# Designing a minibinder against 6-carboxy-5,6,7,8-tetrahydropterin synthase

The target was 6-carboxy-5,6,7,8-tetrahydropterin synthase from an Acidobacteriota bacterium, possibly a single domain of the protein.

Target sequence: MFEVAYETTFCATHRLTRDGQPIEPNHGHDWRVEAVAAGRDLDGLGVVIDFEHLKKAVGEVAGRFHYGDLNSHPDLAGTSPSAEVVARYFFDEVRKGLGAEGRLLRRVRVWEAPGCSATYAE

The binder was a helical miniprotein of 94 residues.

Starting binder sequence: SIREEALELAERILEAMRRLREEPDSRELFEALAELADEYLRRFIMEAEFEEIQTIVALAQHQSRRLLERGEAEEYREFLSEMIDRLADAIRAA

Folding the sequences together gives this model.
Amino acid sequence: MFEVAYETTFCATHRLTRDGQPIEPNHGHDWRVEAVAAGRDLDGLGVVIDFEHLKKAVGEVAGRFHYGDLNSHPDLAGTSPSAEVVARYFFDEVRKGLGAEGRLLRRVRVWEAPGCSATYAE
Amino acid sequence: SIREEALELAERILEAMRRLREEPDSRELFEALAELADEYLRRFIMEAEFEEIQTIVALAQHQSRRLLERGEAEEYREFLSEMIDRLADAIRAA
Repeated sequence: MFEVAYETTFCATHRLTRDGQPIEPNHGHDWRVEAVAAGRDLDGLGVVIDFEHLKKAVGEVAGRFHYGDLNSHPDLAGTSPSAEVVARYFFDEVRKGLGAEGRLLRRVRVWEAPGCSATYAE
Repeated sequence: SIREEALELAERILEAMRRLREEPDSRELFEALAELADEYLRRFIMEAEFEEIQTIVALAQHQSRRLLERGEAEEYREFLSEMIDRLADAIRAA
């Protein structure tokens, strides 16, 4: 089994909510995101997935939030945008962005701070 | 009023950001911005009409600390210029 990963960052604010109410002031993080695709078979170029394809799919999702607020984004409205929620969101959107190769996506890991991460896998 | 106090503090933050852009290596100006930003974010957490101002203030505080520590003066000035423009627009729209 081979794993292929791409990692990027974005800067965005968030705050956790309970019952729709903020429990903390809005604050910024340098978010780091790692998407991992996997497969047993290599194609004619000897790869599981093209790094540029994975990079483009992950980068498009990350670009939605750069210098923005996670709580205000339409796709996350009504959520408490924890690292867990963000990881699942990235997984779903990167999978869609990869088209047919989305079935190779295994997990997305998100760090909201060094040493503080959440992973969504299916 | 709460609205007047929020907008007055946002204007002070805007001016602090302008000063910091002119002296991006100044620890004193960064710390002044950070104190004003902390005050804003704590006092006006529940004021929904100021969500864009809250976002800009939080970004400016966070990214200024990061960029100052890295010593990336040109990127820092560009970031501050973007945030200054957005904050001025958000205050005007409020």

The site on the target combined two strand segments, Cys11 to Thr13 and His27 to Asp30, with loops carrying Arg15, Gln21 to Asn26, and Tyr67 to Asp69. Ser72 lay in a nearby helix. All structures and binding effects described here, however plausible, were computed rather than measured. Each trial made one edit to the current lead, initially the starting design.

## Helices 3 and 4 of the binder

The first trial, Ala73Ser, changed a helix 4 residue with no lasting target contact. This edit was predicted to leave binding much as it was. Serine also made no contact, although the binder's Gln63 now touched the target's Cys11. The added hydroxyl apparently had nothing to offer the interface, and alanine stayed.

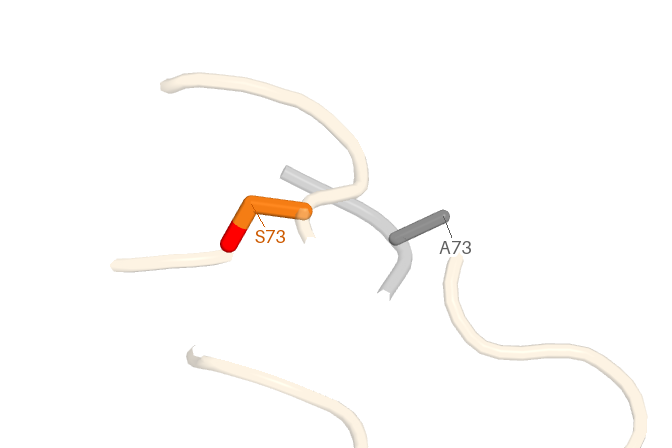
Ala73Ser, with no target residue near enough to draw, in the close-up colours of gray for the old side chain, orange for the new and blue for any target residues. Throughout, dashed lines are the polar contacts of just the one model drawn; the text follows the consensus of the predictions, so the two can differ.

Ala58Glu replaced a helix 3 methyl group that rested against the target's Thr13 and His27. It was predicted to be strongly unfavorable for binding and was discarded. The complex could not be modelled with confidence, so no new contacts could be assigned. A long, charged side chain probably did not fit where alanine had.

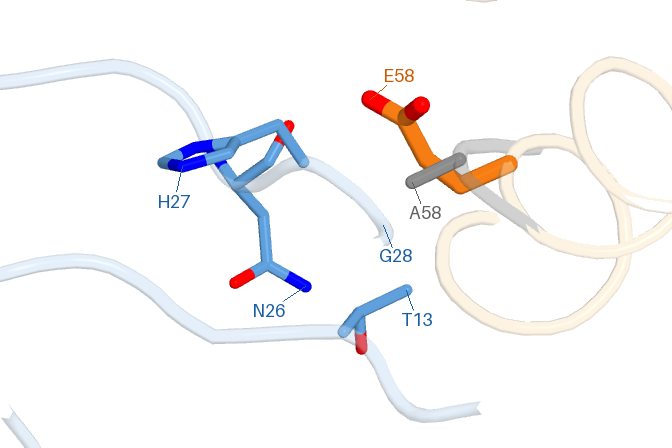
Ala58Glu beside the target's Thr13, Asn26, His27 and Gly28.

Gln63Arg altered a helix 3 residue that hydrogen-bonded to the target's Tyr67. The predicted interaction benefited, and this variant became the current lead. Arginine exchanged that hydrogen bond for a salt bridge with the target's Asp30. Its length and positive charge plausibly made it a good partner for the carboxylate.

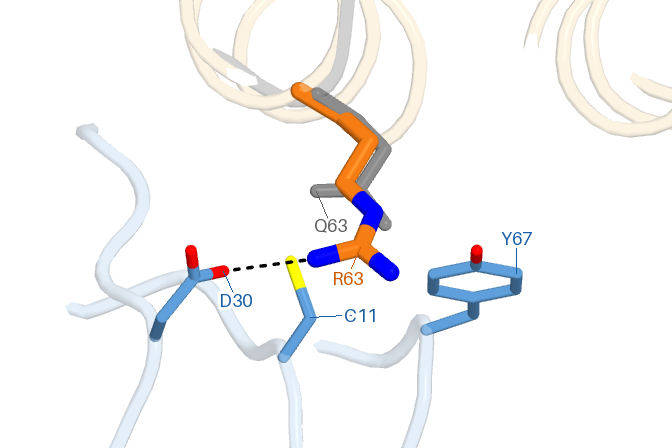
Gln63Arg with the target's Cys11, Asp30 and Tyr67.

Phe79Ile removed a helix 4 ring that lay against the target's Tyr67. Under this edit, modelled binding was much worse, so phenylalanine stayed. Isoleucine still reached Tyr67, but the binder's Thr55 lost contact with the target's Gly68. A broad aromatic face probably supported this loop better than a compact, branched side chain.

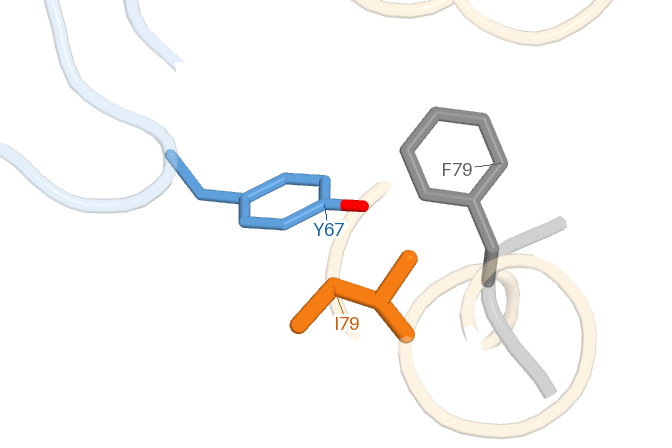
Phe79Ile next to the target's Tyr67.

## The Arg15 region and the Asp30 patch

Consider Ile45Trp, in a binder loop. Isoleucine touched the target's Pro22, Glu24 and Pro25, while its backbone hydrogen-bonded to Arg15. Relative to the current lead, predicted affinity was neither raised nor lowered, and the edit was not kept. Tryptophan preserved those contacts and reached the target's Ile23, but the binder's Met46 lost Pro22. The gain and loss may have cancelled.

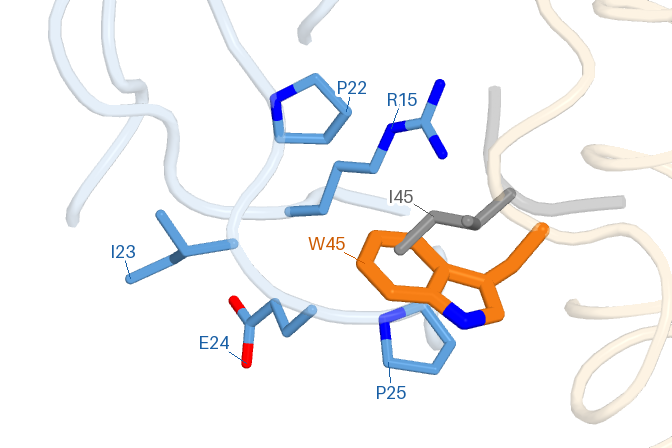
Ile45Trp with the target's Arg15 and Pro22 to Pro25.

Glu51Asp shortened a helix 3 side chain that only grazed the target's Ser72. The calculation suggested essentially unchanged binding, and glutamate stayed. Aspartate formed a salt bridge with the target's Arg15. Such a pair may yield little when exposed, because both charges already interact well with water.

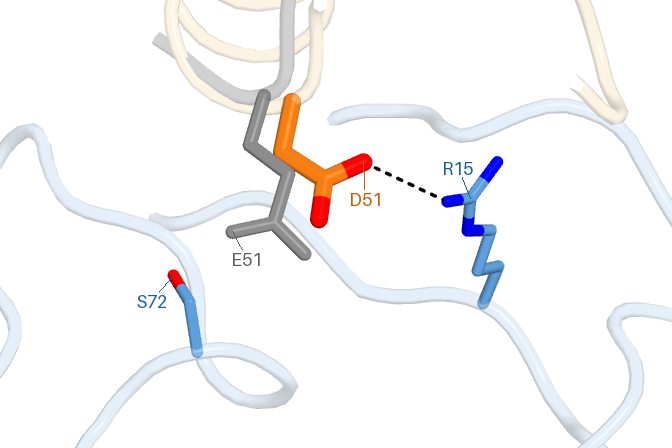
Glu51Asp with the target's Arg15 and Ser72.

Now consider Arg63Ser, at the residue paired with the target's Asp30. It was predicted to worsen binding greatly, and arginine was retained. Serine only brushed the target's Cys11 and Tyr67. The binder's Leu59 lost contact with Ala12, although its Arg66 gained a contact with Asp30. Reach and charge both seemed to matter: arginine did best, uncharged glutamine less well, and short serine poorly.

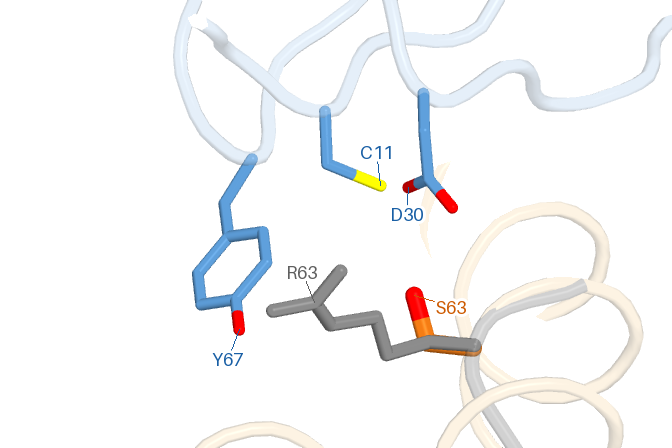
Arg63Ser with the target's Cys11, Asp30 and Tyr67.

## The binder loop facing Pro22 to Pro25

Ile45Met returned to the residue that lay along the target's Pro22, Glu24 and Pro25 and bonded to Arg15 through its backbone. The edit was favorable for predicted binding, giving a new current lead with both Met45 and Arg63. Methionine had the same partners, so the contacts alone did not explain the gain. Its flexible, unbranched chain may have fitted the proline rings more closely.

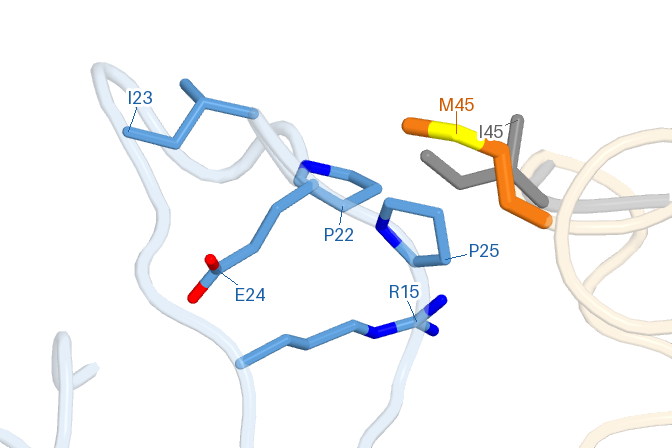
Ile45Met with the target's Arg15 and Pro22 to Pro25.

Met45His put an imidazole in place of the chain spanning the target's Pro22, Glu24 and Pro25. The modelled interaction suffered greatly, and methionine stayed. Histidine kept Pro25 and the backbone bond to Arg15 but lost Pro22 and Glu24, while the binder's Glu51 gained a hydrogen bond to Ser72. Since tryptophan had been tolerated, the likely problem was a smaller, more polar ring that covered too little of the loop.

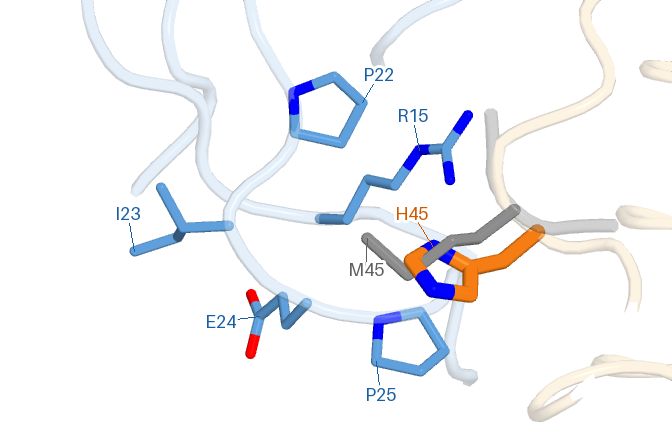
Met45His with the target's Arg15 and Pro22 to Pro25.

## Helices 1, 2 and 4 of the binder

Asp89Gly changed a helix 4 residue that did not engage the target. Under this edit, computed binding was about the same, and aspartate stayed. Glycine made no contact either. It usually destabilizes helices, but this late in the chain any such cost may have been remote from the interface.

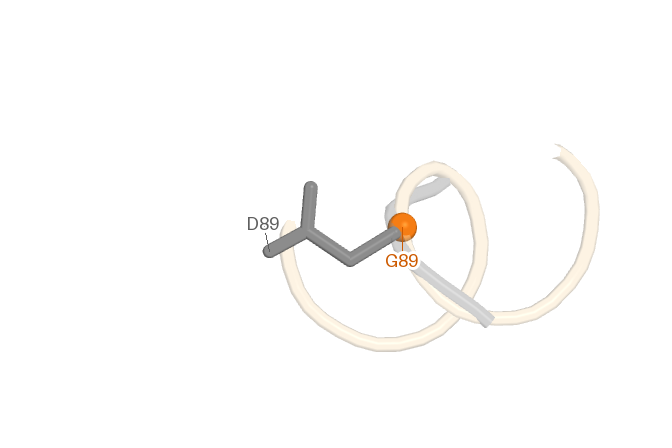
Asp89Gly, with no target residue close enough to draw.

Consider Leu41Gly, in helix 2, where leucine lightly touched the target's Pro25 and Asn26. Predicted affinity fell far below that of the current lead, and the edit was dropped. Glycine did not contact the target. The binder's Met45 lost Pro22 and Glu24, and its Gln54 lost a hydrogen bond to Arg15, although its Met46 gained Pro25. Leucine probably helped hold the neighboring binder loop in place.

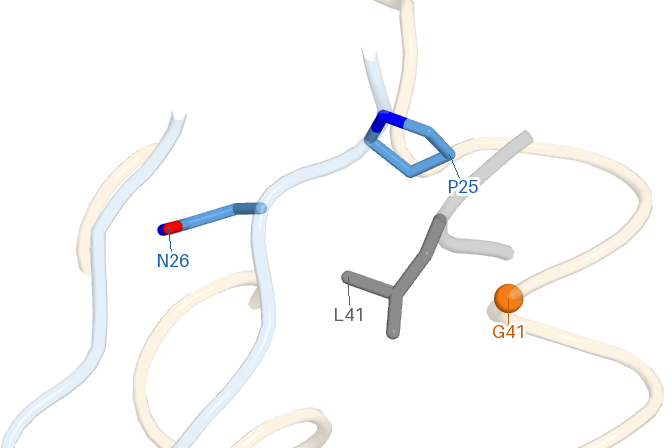
Leu41Gly near the target's Pro25 and Asn26.

Arg86Glu reversed the charge of a helix 4 residue that hydrogen-bonded to the backbone of the target's Tyr67. The prediction suggested much poorer binding, so arginine stayed. Glutamate, unable to donate that bond, made no lasting contact. The binder's Ala58 gained Asn26 but lost His27, its Leu59 lost Ala12, and its His62 no longer lay snugly against Asp30. Losing the anchor seemingly unsettled helix 3 as well.

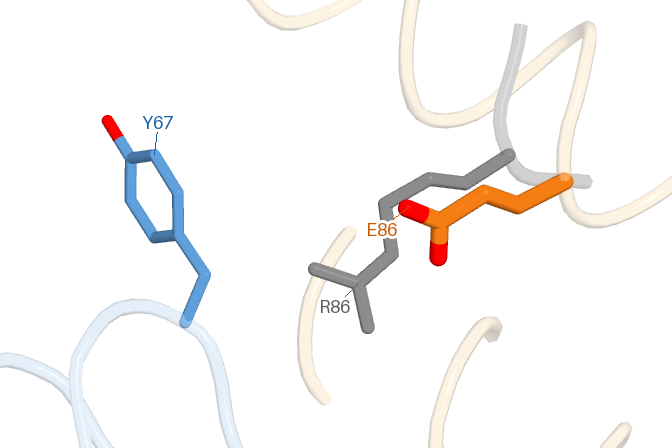
Arg86Glu beside the target's Tyr67.

Next consider Glu22Ala, at a helix 1 position with no steady partner on the target. It was expected to leave binding roughly alone and was not adopted. Alanine likewise made no contact, while the binder's Arg66 gained one with the target's Asp30. This carboxylate seemed unimportant for recognition.

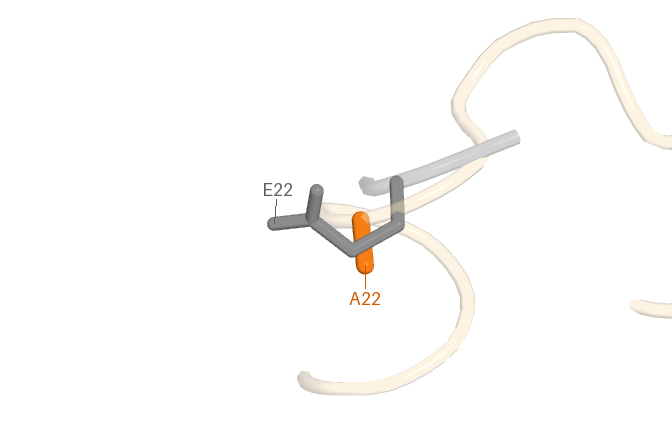
Glu22Ala, with no target residue close enough to draw.

## The strand face and the surrounding binder

Ala58Thr modestly enlarged the residue seated against the target's Thr13 and His27. It was highly unfavorable for modelled binding, and alanine stayed. Threonine kept both partners, but the binder's Met45 lost Pro22 and Glu24, and its Met46 also lost Pro22. Even this little extra bulk may have shifted the binder enough to loosen the loop contacts.

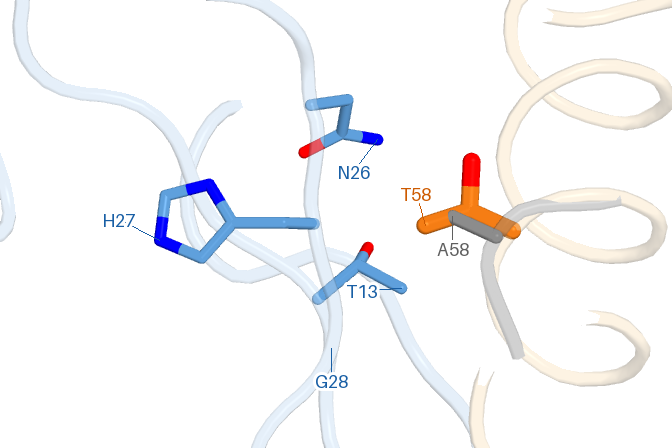
Ala58Thr beside the target's Thr13, Asn26, His27 and Gly28.

Asp25Ser changed a binder loop residue that made no sustained target contact. The predicted interaction was essentially unaffected, and aspartate stayed. Serine also remained clear of the target, probably explaining the indifference. The binder's Met45 picked up the target's Ile23 without evident benefit.

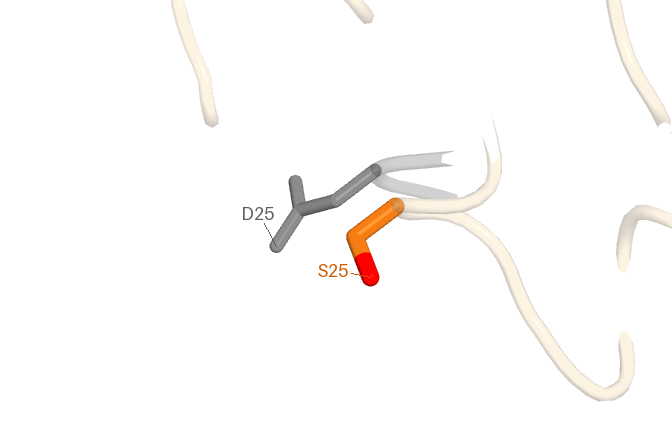
Asp25Ser, with no target residue close enough to draw.

Ile56Val trimmed a helix 3 residue that had no stable contact with the target. Under this edit, predicted binding hardly moved, and isoleucine stayed. Valine made no contact, and the binder's Met45 again reached the target's Ile23. Even on the main binding helix, a conservative change seemed tolerable where the side chain did not meet the target.

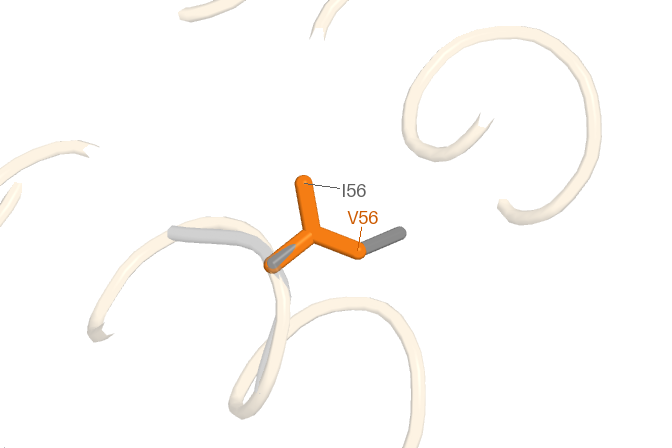
Ile56Val, with no target residue close enough to draw.

Consider Ala58Gln, which placed an uncharged amide where alanine met the target's Thr13 and His27. Computed affinity was sharply lowered against the current lead, and the edit was rejected. No reliable binding arrangement emerged. With glutamate, threonine and glutamine all faring badly, limited room was a better explanation than charge.

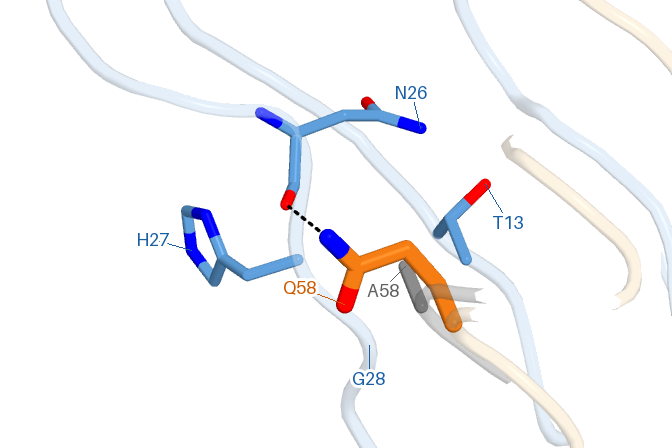
Ala58Gln beside the target's Thr13, Asn26, His27 and Gly28.

Leu41Tyr enlarged the helix 2 residue that skimmed the target's Pro25 and Asn26. The calculation suggested far poorer binding, so leucine stayed. Tyrosine settled against Pro25, as did the binder's Met46. However, Met45, while gaining Asn26, lost Pro22, Glu24 and its backbone bond to Arg15. Both removing and enlarging this side chain disturbed the loop, suggesting that leucine was a well-sized support.

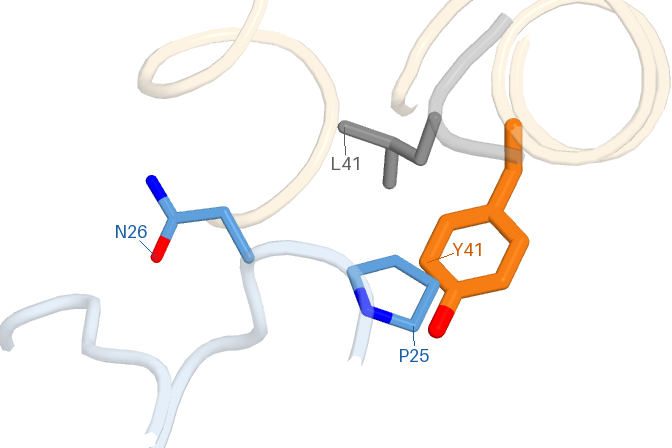
Leu41Tyr near the target's Pro25 and Asn26.

## The whole interface

The best design carried Ile45Met and Gln63Arg. It was predicted to bind far better than the starting design, with a confidently modelled interface.

Final binder sequence: SIREEALELAERILEAMRRLREEPDSRELFEALAELADEYLRRFMMEAEFEEIQTIVALAQHRSRRLLERGEAEEYREFLSEMIDRLADAIRAA

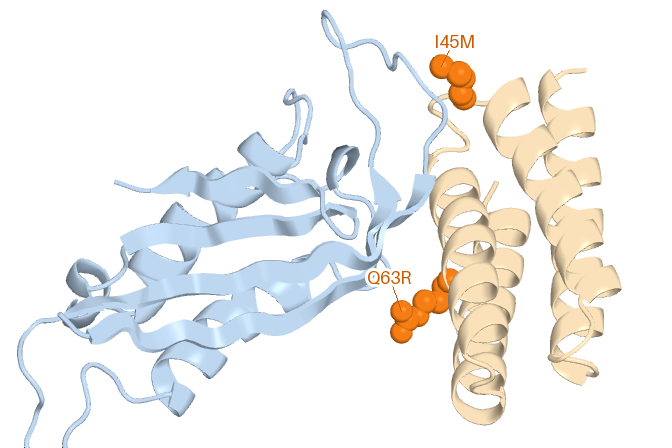
The final complex, with the target in pale blue, the binder in pale orange and the side chains that differ from the start as orange spheres.

Along helix 3, the predictions favored a very small side chain at binder position 58, against the target's Thr13 and His27, and a long, positive one at 63, paired with Asp30. The binder's His62 and Arg66 also engaged Asp30, and its Leu59 covered Cys11 to Thr13 and Tyr67, though none of these was edited.

At the target's Tyr67, the predictions favored an aromatic ring at binder position 79 and a hydrogen-bond donor, arginine, at 86, with the binder's Glu82 and Met83 lying alongside. The target's Pro22 to Pro25 loop was best served by flexible, hydrophobic methionine at 45, apparently supported by leucine at 41. The target's Arg15 was held by the backbone of Met45, by Gln54 and by a salt bridge from Glu51, although that glutamate also sat near the like-charged Asp69.

The predictions argued against added bulk at 58, a short side chain at 63, isoleucine at 79, an acid at 86, histidine at 45, and either glycine or tyrosine at 41. Edits at positions that did not touch the target offered no predicted gain.